# Editing a minibinder against Shewanella TusB

The target was TusB, a sulfurtransferase complex subunit from Shewanella: MNVLHHISTSTNQDNALAVCLAYVQQDDTIVLSGDAVYPLAQGLQQHDYLHQYSVKLIENDVVARGLSEHYQNHQLISYDEFVSLTLVHKKVISW

The starting design was an 82-residue minibinder: SSPSIRRIVDIARDNGMLGFDGEPSLEVIGILLKKLGKTDPEVAEIFREFKRMMKSPAKKRELLAAAVKERDRLKAAPKLHQ

Predicted complex (target, then binder):
């Protein structure tokens, strides 16, 4: 069963990402929005998750924070695409 | 809140769109209603009412407040009673 994981806070705000990564499975999808699109501090063990899992980022939030160049090799999605993803998954977890 | 606002909040709640751990987004709610309204005429009517509400600052505040209240209620929901 595929789960859609939604994270909208930075690691400076709470531990949502860390908890999510403890539960995420290989065929799940992670969507980052809001302050969650800020890059992790260099050296954090969790940095590699962007390459281990299917990770999508809300384009508006990336652009608003000036992070488009940082994420030029990642999948950016619209709010429309985000809503579509939530409607096709059996389970959506917000951390 | 008005019956239309209650229906919008219920739809958003039932589809997981009440802002997760942040504030509910009227933009996200609008997208949800538009997509569901393509195949459900009752939701299409609700979407039309939503669009009217977005033209009124007072109605926007009322809808957002109702959505926040329901999000907070879900986070604080009591355990099942024995």
């Amino acid at each position: 069963m595929n789960v859609l994981h939604h994270i909208s806070t930075s690691t400076n705000q709470d531990n949502a990402l860390a908890v999510c990564l403890a539960y995420v499975q290989q065929d799940d999808t992670i969507v980052l929005s809001g302050d969650a699109v800020y890059p992790l501090a260099q050296g954090l063990q969790q940095h590699d998750y962007l390459h281990q899992y299917s990770v999508k980022l809300i384009e508006n939030d990336v652009v608003a924070r000036g992070l488009s160049e940082h994420y030029q090799n990642h999948q950016l999605i619209s709010y429309d695409e985000f809503v579509s993803l939530t409607l096709v998954h059996k389970k959506v977890i917000s951390w | 809140s008005s019956p239309s606002i209650r229906r919008i909040v219920d739809i958003a709640r039932d589809n997981g769109m009440l802002g997760f751990d942040g504030e509910p987004s009227l933009e996200v709610i609008g997208i949800l209603l538009k997509k569901l309204g393509k195949t459900d005429p009752e939701v299409a009517e609700i979407f039309r009412e939503f669009k009217r509400m977005m033209k009124s600052p007072a109605k926007k505040r009322e809808l957002l407040a109702a959505a926040v209240k329901e999000r907070d209620r879900l986070k604080a929901a009591p355990k099942l009673h024995q």

The site centered on a target helix carrying Tyr79, Asp80, Phe82, Val83, Ser84, Thr86 and Leu87, beside strand residues His6 and Ser94. From a binder loop, Met17 reached target Val83 and Thr86, while Phe20 lay against target His6, Phe82 and Ser94. The binder's second helix contributed Glu27, Val28, Ile31, Leu32 and Lys35, the last forming a salt bridge with target Asp80.

Every structure and effect on binding here was a prediction, presumably a reasonable guess, and none was measured. Each round edited the best binder so far, called the baseline.

## Round 1: Met17Leu + Asp21Glu + Pro24Ala

Met17Leu + Asp21Glu + Pro24Ala ranked far better than the start and became the baseline. Leu17 kept methionine's contacts and added target Phe82. Asp21 had touched target Thr9 and sat near the like-charged target Asp14, whereas Glu21 made no steady contact. Ala24, unlike proline, rested on target Tyr79.

The pose shifted: binder Phe20 gained target Ile58 and Tyr79, and binder Leu32 left target Leu87. Fuller hydrophobic packing and less repulsion plausibly helped, though no single edit could be credited.

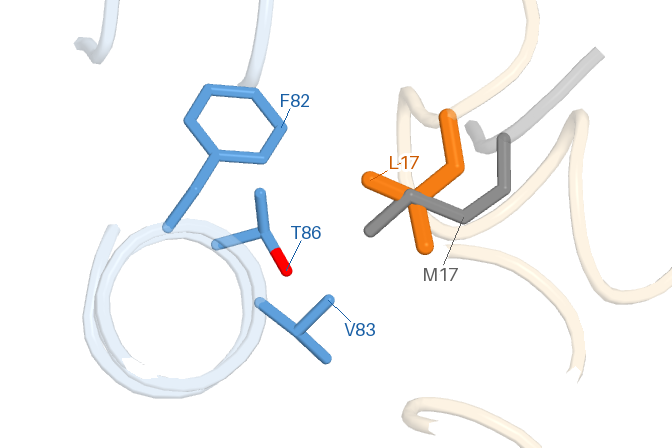
Met17Leu beside target Phe82, Val83 and Thr86, with the old side chain gray, the new one orange and target residues blue. In every panel, a dashed line is a polar contact in that particular model; the discussion ignores those that don't recur across predictions.

## Round 2: Asn15Leu + Leu32Ala

Asn15Leu + Leu32Ala ranked about the same, so the baseline stayed. In the first helix, Leu15 settled against target Leu87, which asparagine had only grazed. Ala32 barely reached target Val83, leucine's former partner, and binder Leu17 lost that residue too. Gains and losses may have cancelled.

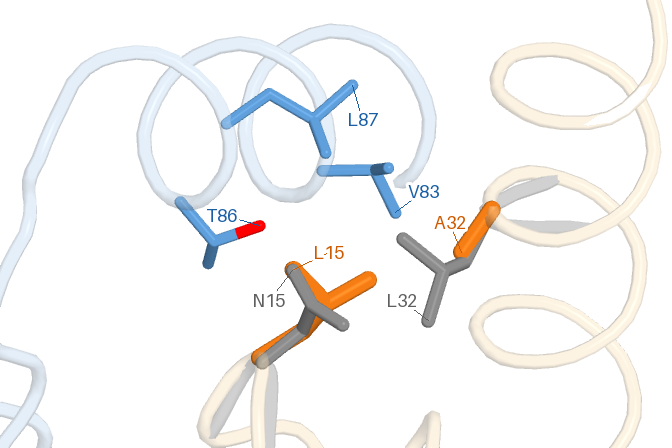
Asn15Leu + Leu32Ala with target Val83, Thr86 and Leu87.

## Round 3: Glu27Gly + Ile31Lys

With Glu27Gly + Ile31Lys, the modelled interface deteriorated sharply. Gly27 gave up glutamate's contact with target Tyr79, and Lys31 kept target Tyr79 and Asp80 but lost Val83, as did binder Leu17. Thinner hydrophobic cover probably hurt, and flexible glycine may have loosened the helix.

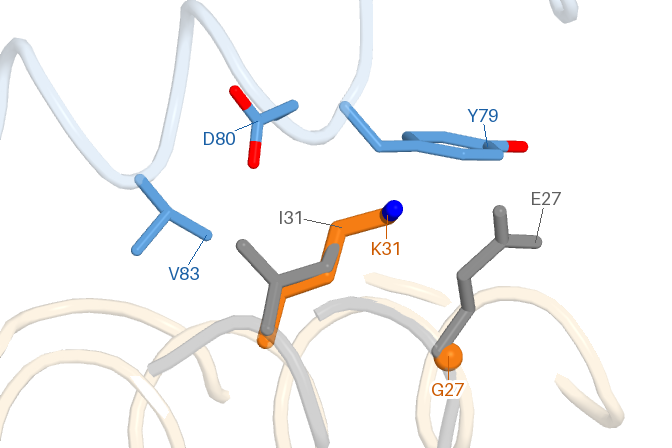
Glu27Gly + Ile31Lys with target Tyr79, Asp80 and Val83.

## Round 4: Leu17Trp + Val28Trp

Leu17Trp + Val28Trp ranked far below the baseline. Leu17 had fitted against target Phe82, Val83 and Thr86, and Val28 against target Tyr79, but the variant could not be placed reliably. Two bulky indole rings may have exceeded the available room.

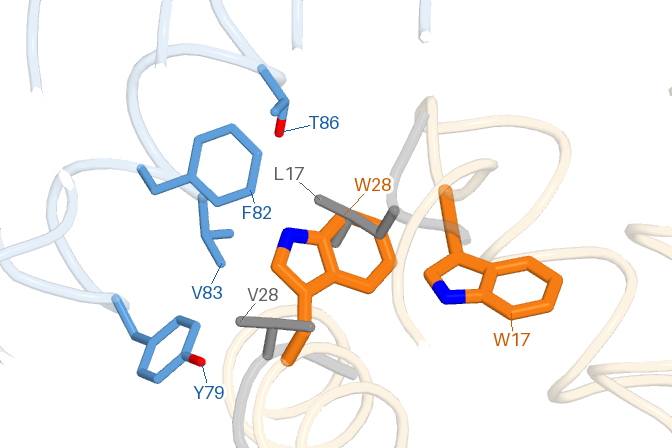
Leu17Trp + Val28Trp with target Tyr79, Phe82, Val83 and Thr86.

## Round 5: Gly16Tyr + Lys35Ser

Gly16Tyr + Lys35Ser was computed to be strongly unfavorable. In the loop, Tyr16 leaned on target Val92, which glycine had hardly touched. Short Ser35, however, lost lysine's salt bridge to target Asp80, its hydrogen bond to Ser84 and its packing against Val83 and Leu87. Those losses, or reduced loop flexibility, could explain the drop.

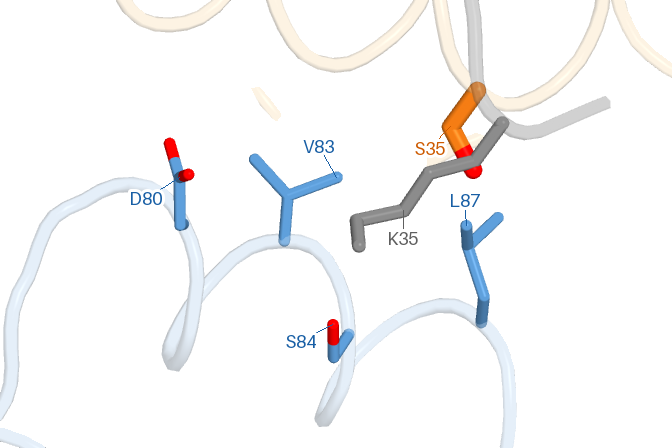
Lys35Ser with target Asp80, Val83, Ser84 and Leu87.

## Round 6: Leu17Ile + Glu27Leu + Lys75Gln

Leu17Ile + Glu27Leu + Lys75Gln underperformed badly in silico. Ile17 retained target Phe82 and Thr86 but lost Val83, Leu27 stayed on target Tyr79, and Gln75 dropped a faint contact with target Trp95. Binder Leu32 and Leu36 even gained target Leu87. These modest changes did not explain so large a fall.

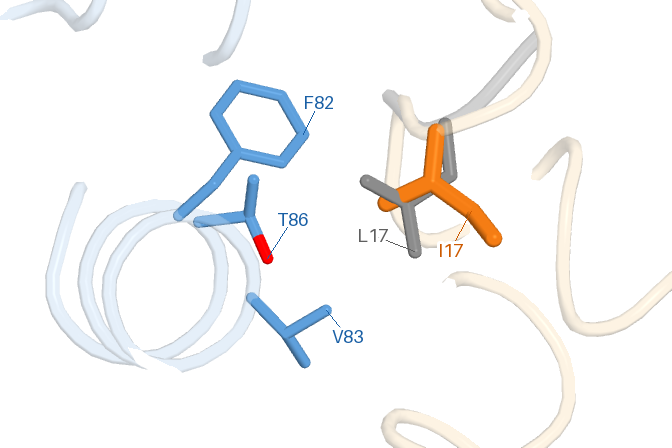
Leu17Ile with target Phe82, Val83 and Thr86.

## Round 7: Asn15His + Ile31Arg + Lys35Asn

Asn15His + Ile31Arg + Lys35Asn ranked far worse. Arg31 took over the salt bridge to target Asp80, while Asn35 kept only target Leu87. His15 met target Thr86, and the backbone of binder Gly16 hydrogen-bonded to target His6. Yet binder positions 17, 31 and 35 all lost target Val83, suggesting that the new contacts could not replace that nonpolar packing.

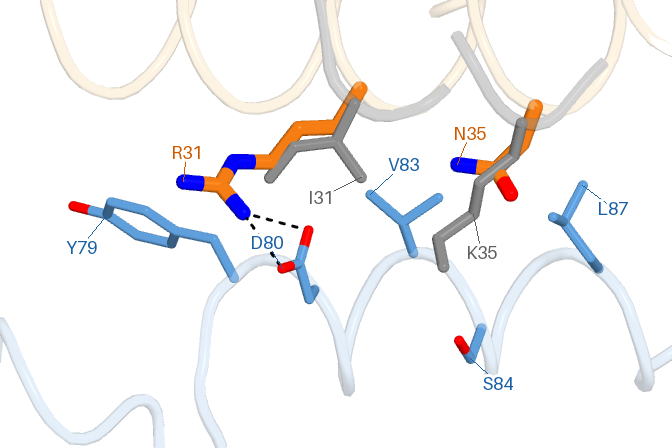
Ile31Arg + Lys35Asn with target Tyr79, Asp80, Val83, Ser84 and Leu87.

## Round 8: Phe20Tyr + Lys35Ile

Phe20Tyr + Lys35Ile ranked much lower than the baseline, and no dependable pose emerged. Tyrosine added a hydroxyl to a ring that had nestled among target His6, Ile58, Tyr79 and Phe82. Isoleucine lacked the charge that had paired with target Asp80. Either change could have been responsible.

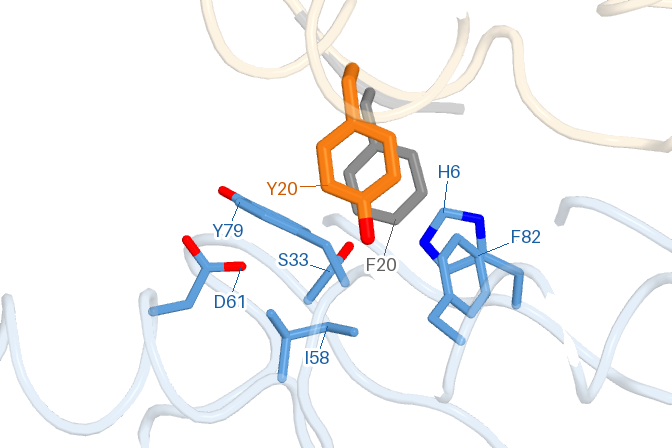
Phe20Tyr with target His6, Ser33, Ile58, Asp61, Tyr79 and Phe82.

## Round 9: Phe20Tyr + Lys35Arg + Lys75Leu

Under Phe20Tyr + Lys35Arg + Lys75Leu, the modelled interface deteriorated greatly. Tyr20 kept the ring's partners, adding target Ser33 and a hydrogen bond to Asp61, and Leu75 reached target Ser94. Arg35 preserved lysine's polar bonds but lost target Val83 and Leu87, while binder Ala24 left target Tyr79. Lost packing, or the cost of burying a hydroxyl, perhaps outweighed the gains.

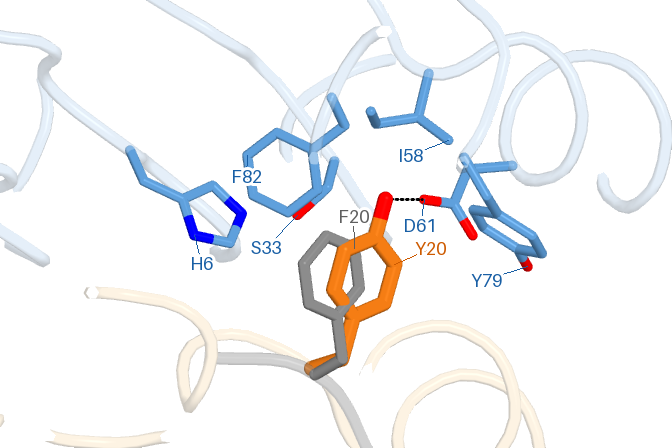
Phe20Tyr among target His6, Ser33, Ile58, Asp61, Tyr79 and Phe82.

## Round 10: Leu17Lys + Ala24Asp + Val28Phe

Leu17Lys + Ala24Asp + Val28Phe was computed to be highly unfavorable, leaving the binder's placement uncertain. Leu17 had covered target Phe82 and Val83, and Ala24 and Val28 had both met target Tyr79. Two charges and a larger ring probably suited that nonpolar surface poorly.

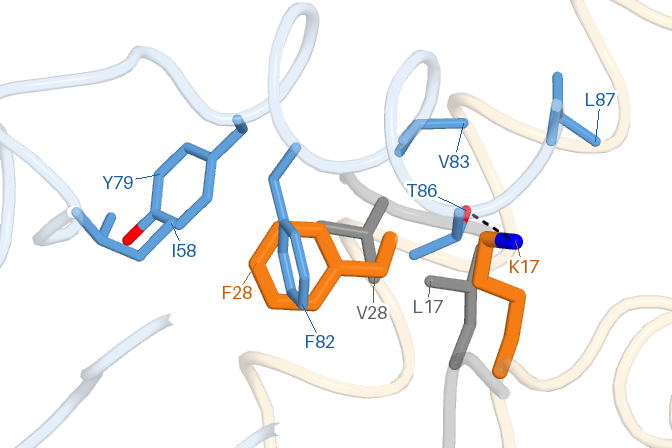
Leu17Lys + Val28Phe with target Ile58, Tyr79, Phe82, Val83, Thr86 and Leu87.

## Round 11: Phe20Ile + Ala24Tyr + Glu27Phe

Phe20Ile + Ala24Tyr + Glu27Phe ranked far lower. Ile20 held target His6 and Phe82 but no longer reached Ile58 or Tyr79. The new rings at binder positions 24 and 27 met only target Tyr79, as their predecessors had, and apparently did not compensate.

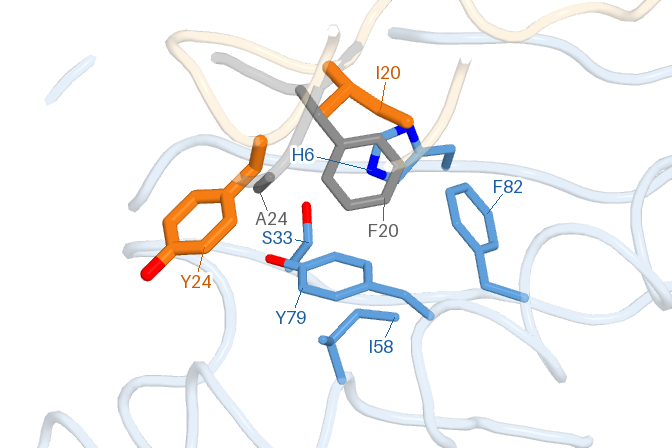
Phe20Ile + Ala24Tyr with target His6, Ser33, Ile58, Tyr79 and Phe82.

## Round 12: Glu27Gly + Leu32Asn

In silico, Glu27Gly + Leu32Asn underperformed by a wide margin. The old side chains had rested on target Tyr79 and Val83, respectively, and the variant had no trustworthy pose. Glycine and asparagine both favor helices less and offer less nonpolar surface, which may have undermined the binder's second helix.

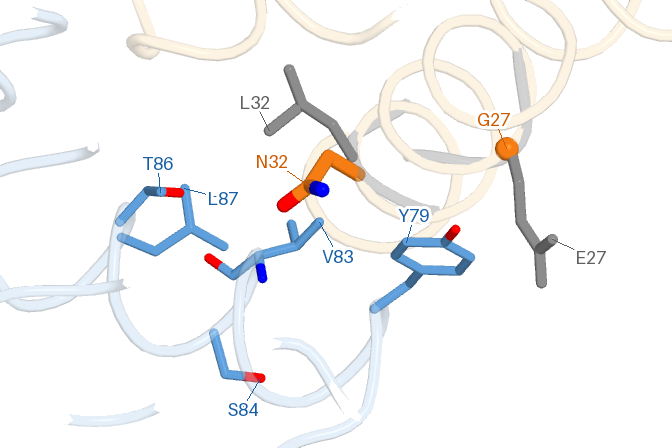
Glu27Gly + Leu32Asn laid onto the baseline's pose, with target Tyr79, Val83, Ser84, Thr86 and Leu87.

## Round 13: Leu17Val + Glu27Met + Lys75Pro

Leu17Val + Glu27Met + Lys75Pro ranked roughly level with the baseline and was not kept. The smaller Val17 only brushed target Phe82 and Thr86, but binder Val28 gained target Phe82, possibly compensating. Met27 stayed on target Tyr79, suggesting that glutamate's charge was dispensable, and Pro75 made no lasting contact.

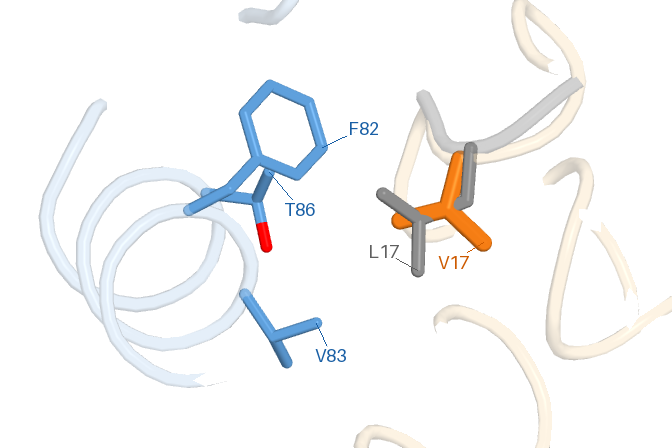
Leu17Val with target Phe82, Val83 and Thr86.

## Round 14: Phe20Asn + Gln82Arg

Phe20Asn + Gln82Arg ranked worse. Small, polar Asn20 merely skimmed target His6, Ser33 and Phe82. At the binder's tail, Arg82 grazed target Lys91, much as glutamine had, so losing the ring's packing seemed the likelier cause.

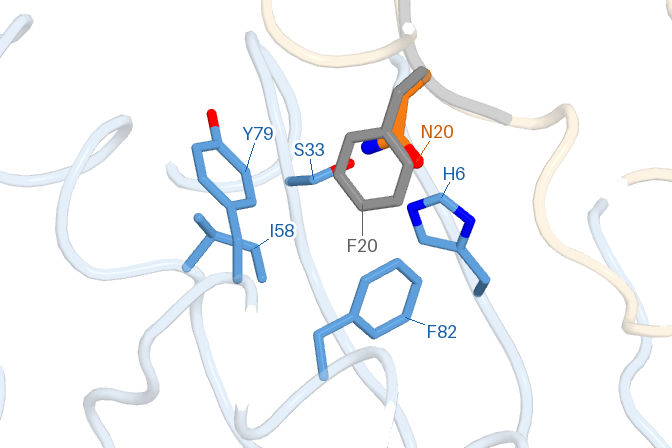
Phe20Asn with target His6, Ser33, Ile58, Tyr79 and Phe82.

## Round 15: Ile31Thr + Leu32Ser + Leu36Asn

With Ile31Thr + Leu32Ser + Leu36Asn, the modelled interface deteriorated. Thr31 lost target Tyr79, Ser32 scarcely reached target Val83, and position 36 remained marginal. Binder Leu17 also left target Val83, and binder Lys35 lost its hydrogen bond to target Ser84. The more polar helix face presumably matched the target less well.

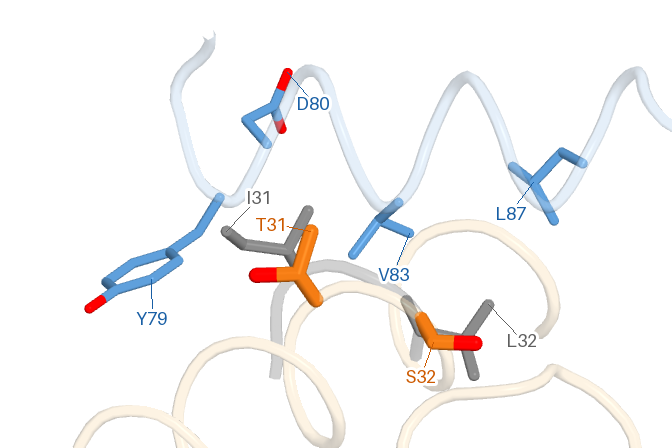
Ile31Thr + Leu32Ser with target Tyr79, Asp80, Val83 and Leu87.

## Round 16: Leu17Gln + Ile31Met

Leu17Gln + Ile31Met was computed to be unfavorable. Gln17 gained a hydrogen bond to target Thr86 but surrendered Phe82, while Met31 kept target Tyr79 and Asp80 without Val83. The polar bond seemed a poor trade for hydrophobic fit.

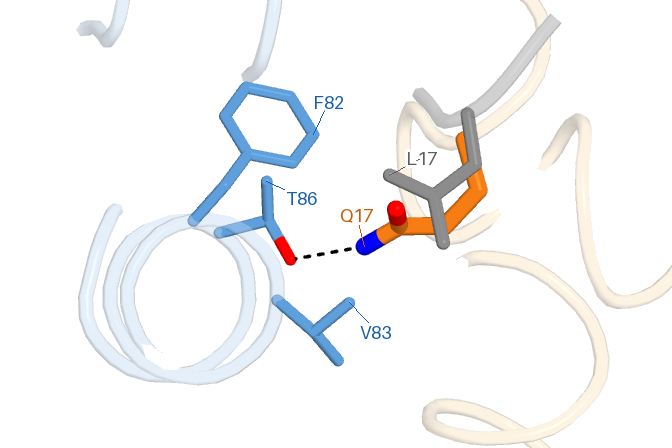
Leu17Gln with target Phe82, Val83 and Thr86.

## Round 17: Val9Ile + Ala24Gly + Val43Ala

Val9Ile + Ala24Gly + Val43Ala ranked far worse. Without alanine's methyl group, Gly24 hardly met target Tyr79. Binder positions 9 and 43, in the first and third helices, had no steady target contact before or after. The fold may have suffered, but the contacts alone left the size of the drop unexplained.

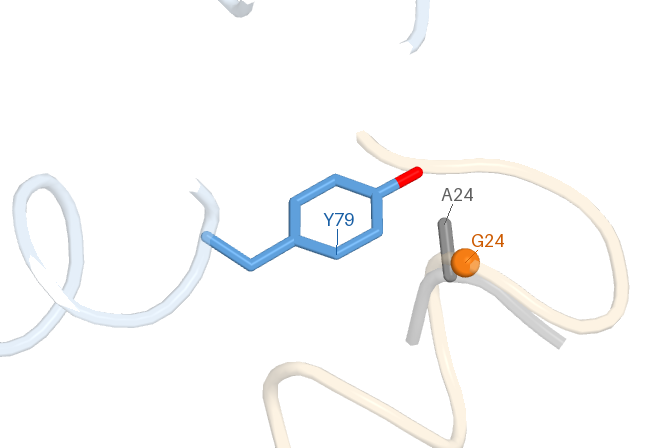
Ala24Gly with target Tyr79.

## Round 18: Leu17Val + Phe20Gln + Leu36Phe

Leu17Val + Phe20Gln + Leu36Phe underperformed heavily in silico. Gln20 replaced the ring's packing with glancing contacts, Val17 lost target Val83, and Phe36 lost a light touch on target Leu87. Since Val17 had been tolerated in round 13, suspicion fell mainly on the loss of Phe20, although that edit was not isolated.

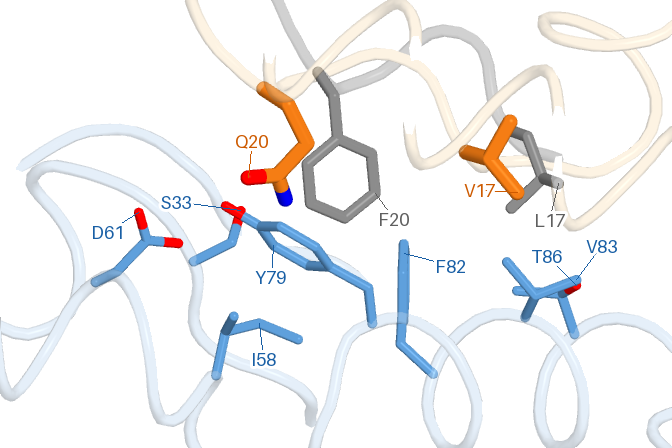
Leu17Val + Phe20Gln with target Ser33, Ile58, Asp61, Tyr79, Phe82, Val83 and Thr86.

## Round 19: Ser25Leu + Pro78Arg

Ser25Leu + Pro78Arg ranked better and became the baseline. In the fourth helix, Arg78 hydrogen-bonded to the backbone of target Ser94, where proline had made no steady contact. Leu25, like serine, had no regular target partner. Meanwhile, binder Leu17 lost target Val83, and binder Lys35 lost target Ser84 and Leu87. The new bond may have helped, as may leucine's preference for helices.

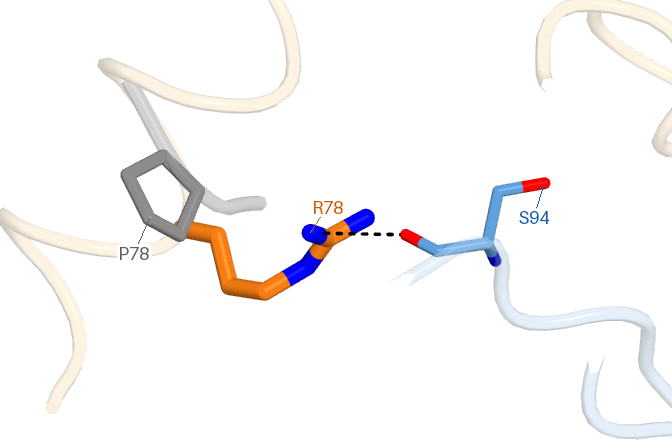
Pro78Arg with target Ser94.

## Met17Leu + Asp21Glu + Pro24Ala + Ser25Leu + Pro78Arg

The best design combined the edits of rounds 1 and 19, ranked far above the start and had a confidently predicted interface.

Its sequence was: SSPSIRRIVDIARDNGLLGFEGEALLEVIGILLKKLGKTDPEVAEIFREFKRMMKSPAKKRELLAAAVKERDRLKAARKLHQ

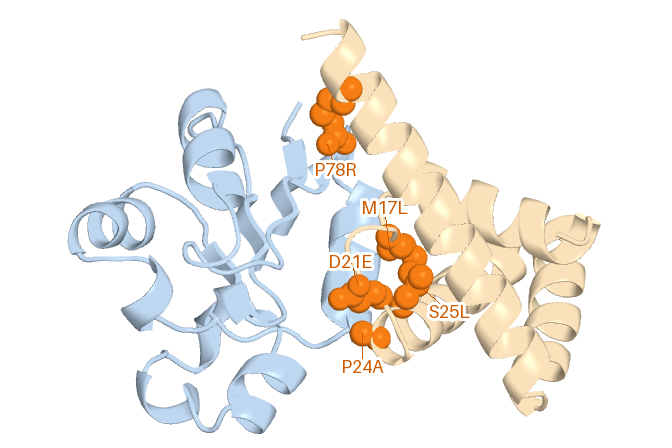
The final complex, with the target pale blue, the binder pale orange and side chains that differ from the start as orange spheres.

## What the predictions favored

Because edits always came in groups, these preferences remained inferences. The predictions favored hydrophobic cover over target Tyr79, Phe82 and Val83. In the binder's loop, that meant phenylalanine at 20, which also reached target His6 and Ile58; every variant replacing it ranked lower. Position 17 suited leucine, with valine tolerated in one combination.

Along the binder's second helix, they favored compact Ala24 and Val28, a side chain at 27 that reached target Tyr79, and Ile31 spanning target Tyr79 and Val83. Position 32 did best when nonpolar. Binder Lys35 offered both a charge for target Asp80 and a hydrocarbon stem for target Val83, and binder Arg78 added a possibly useful hydrogen bond to the target's backbone.

The predictions argued against glycine in the binder's second helix, large rings at its positions 17 and 28, and new polar contacts bought at the expense of the central hydrophobic packing.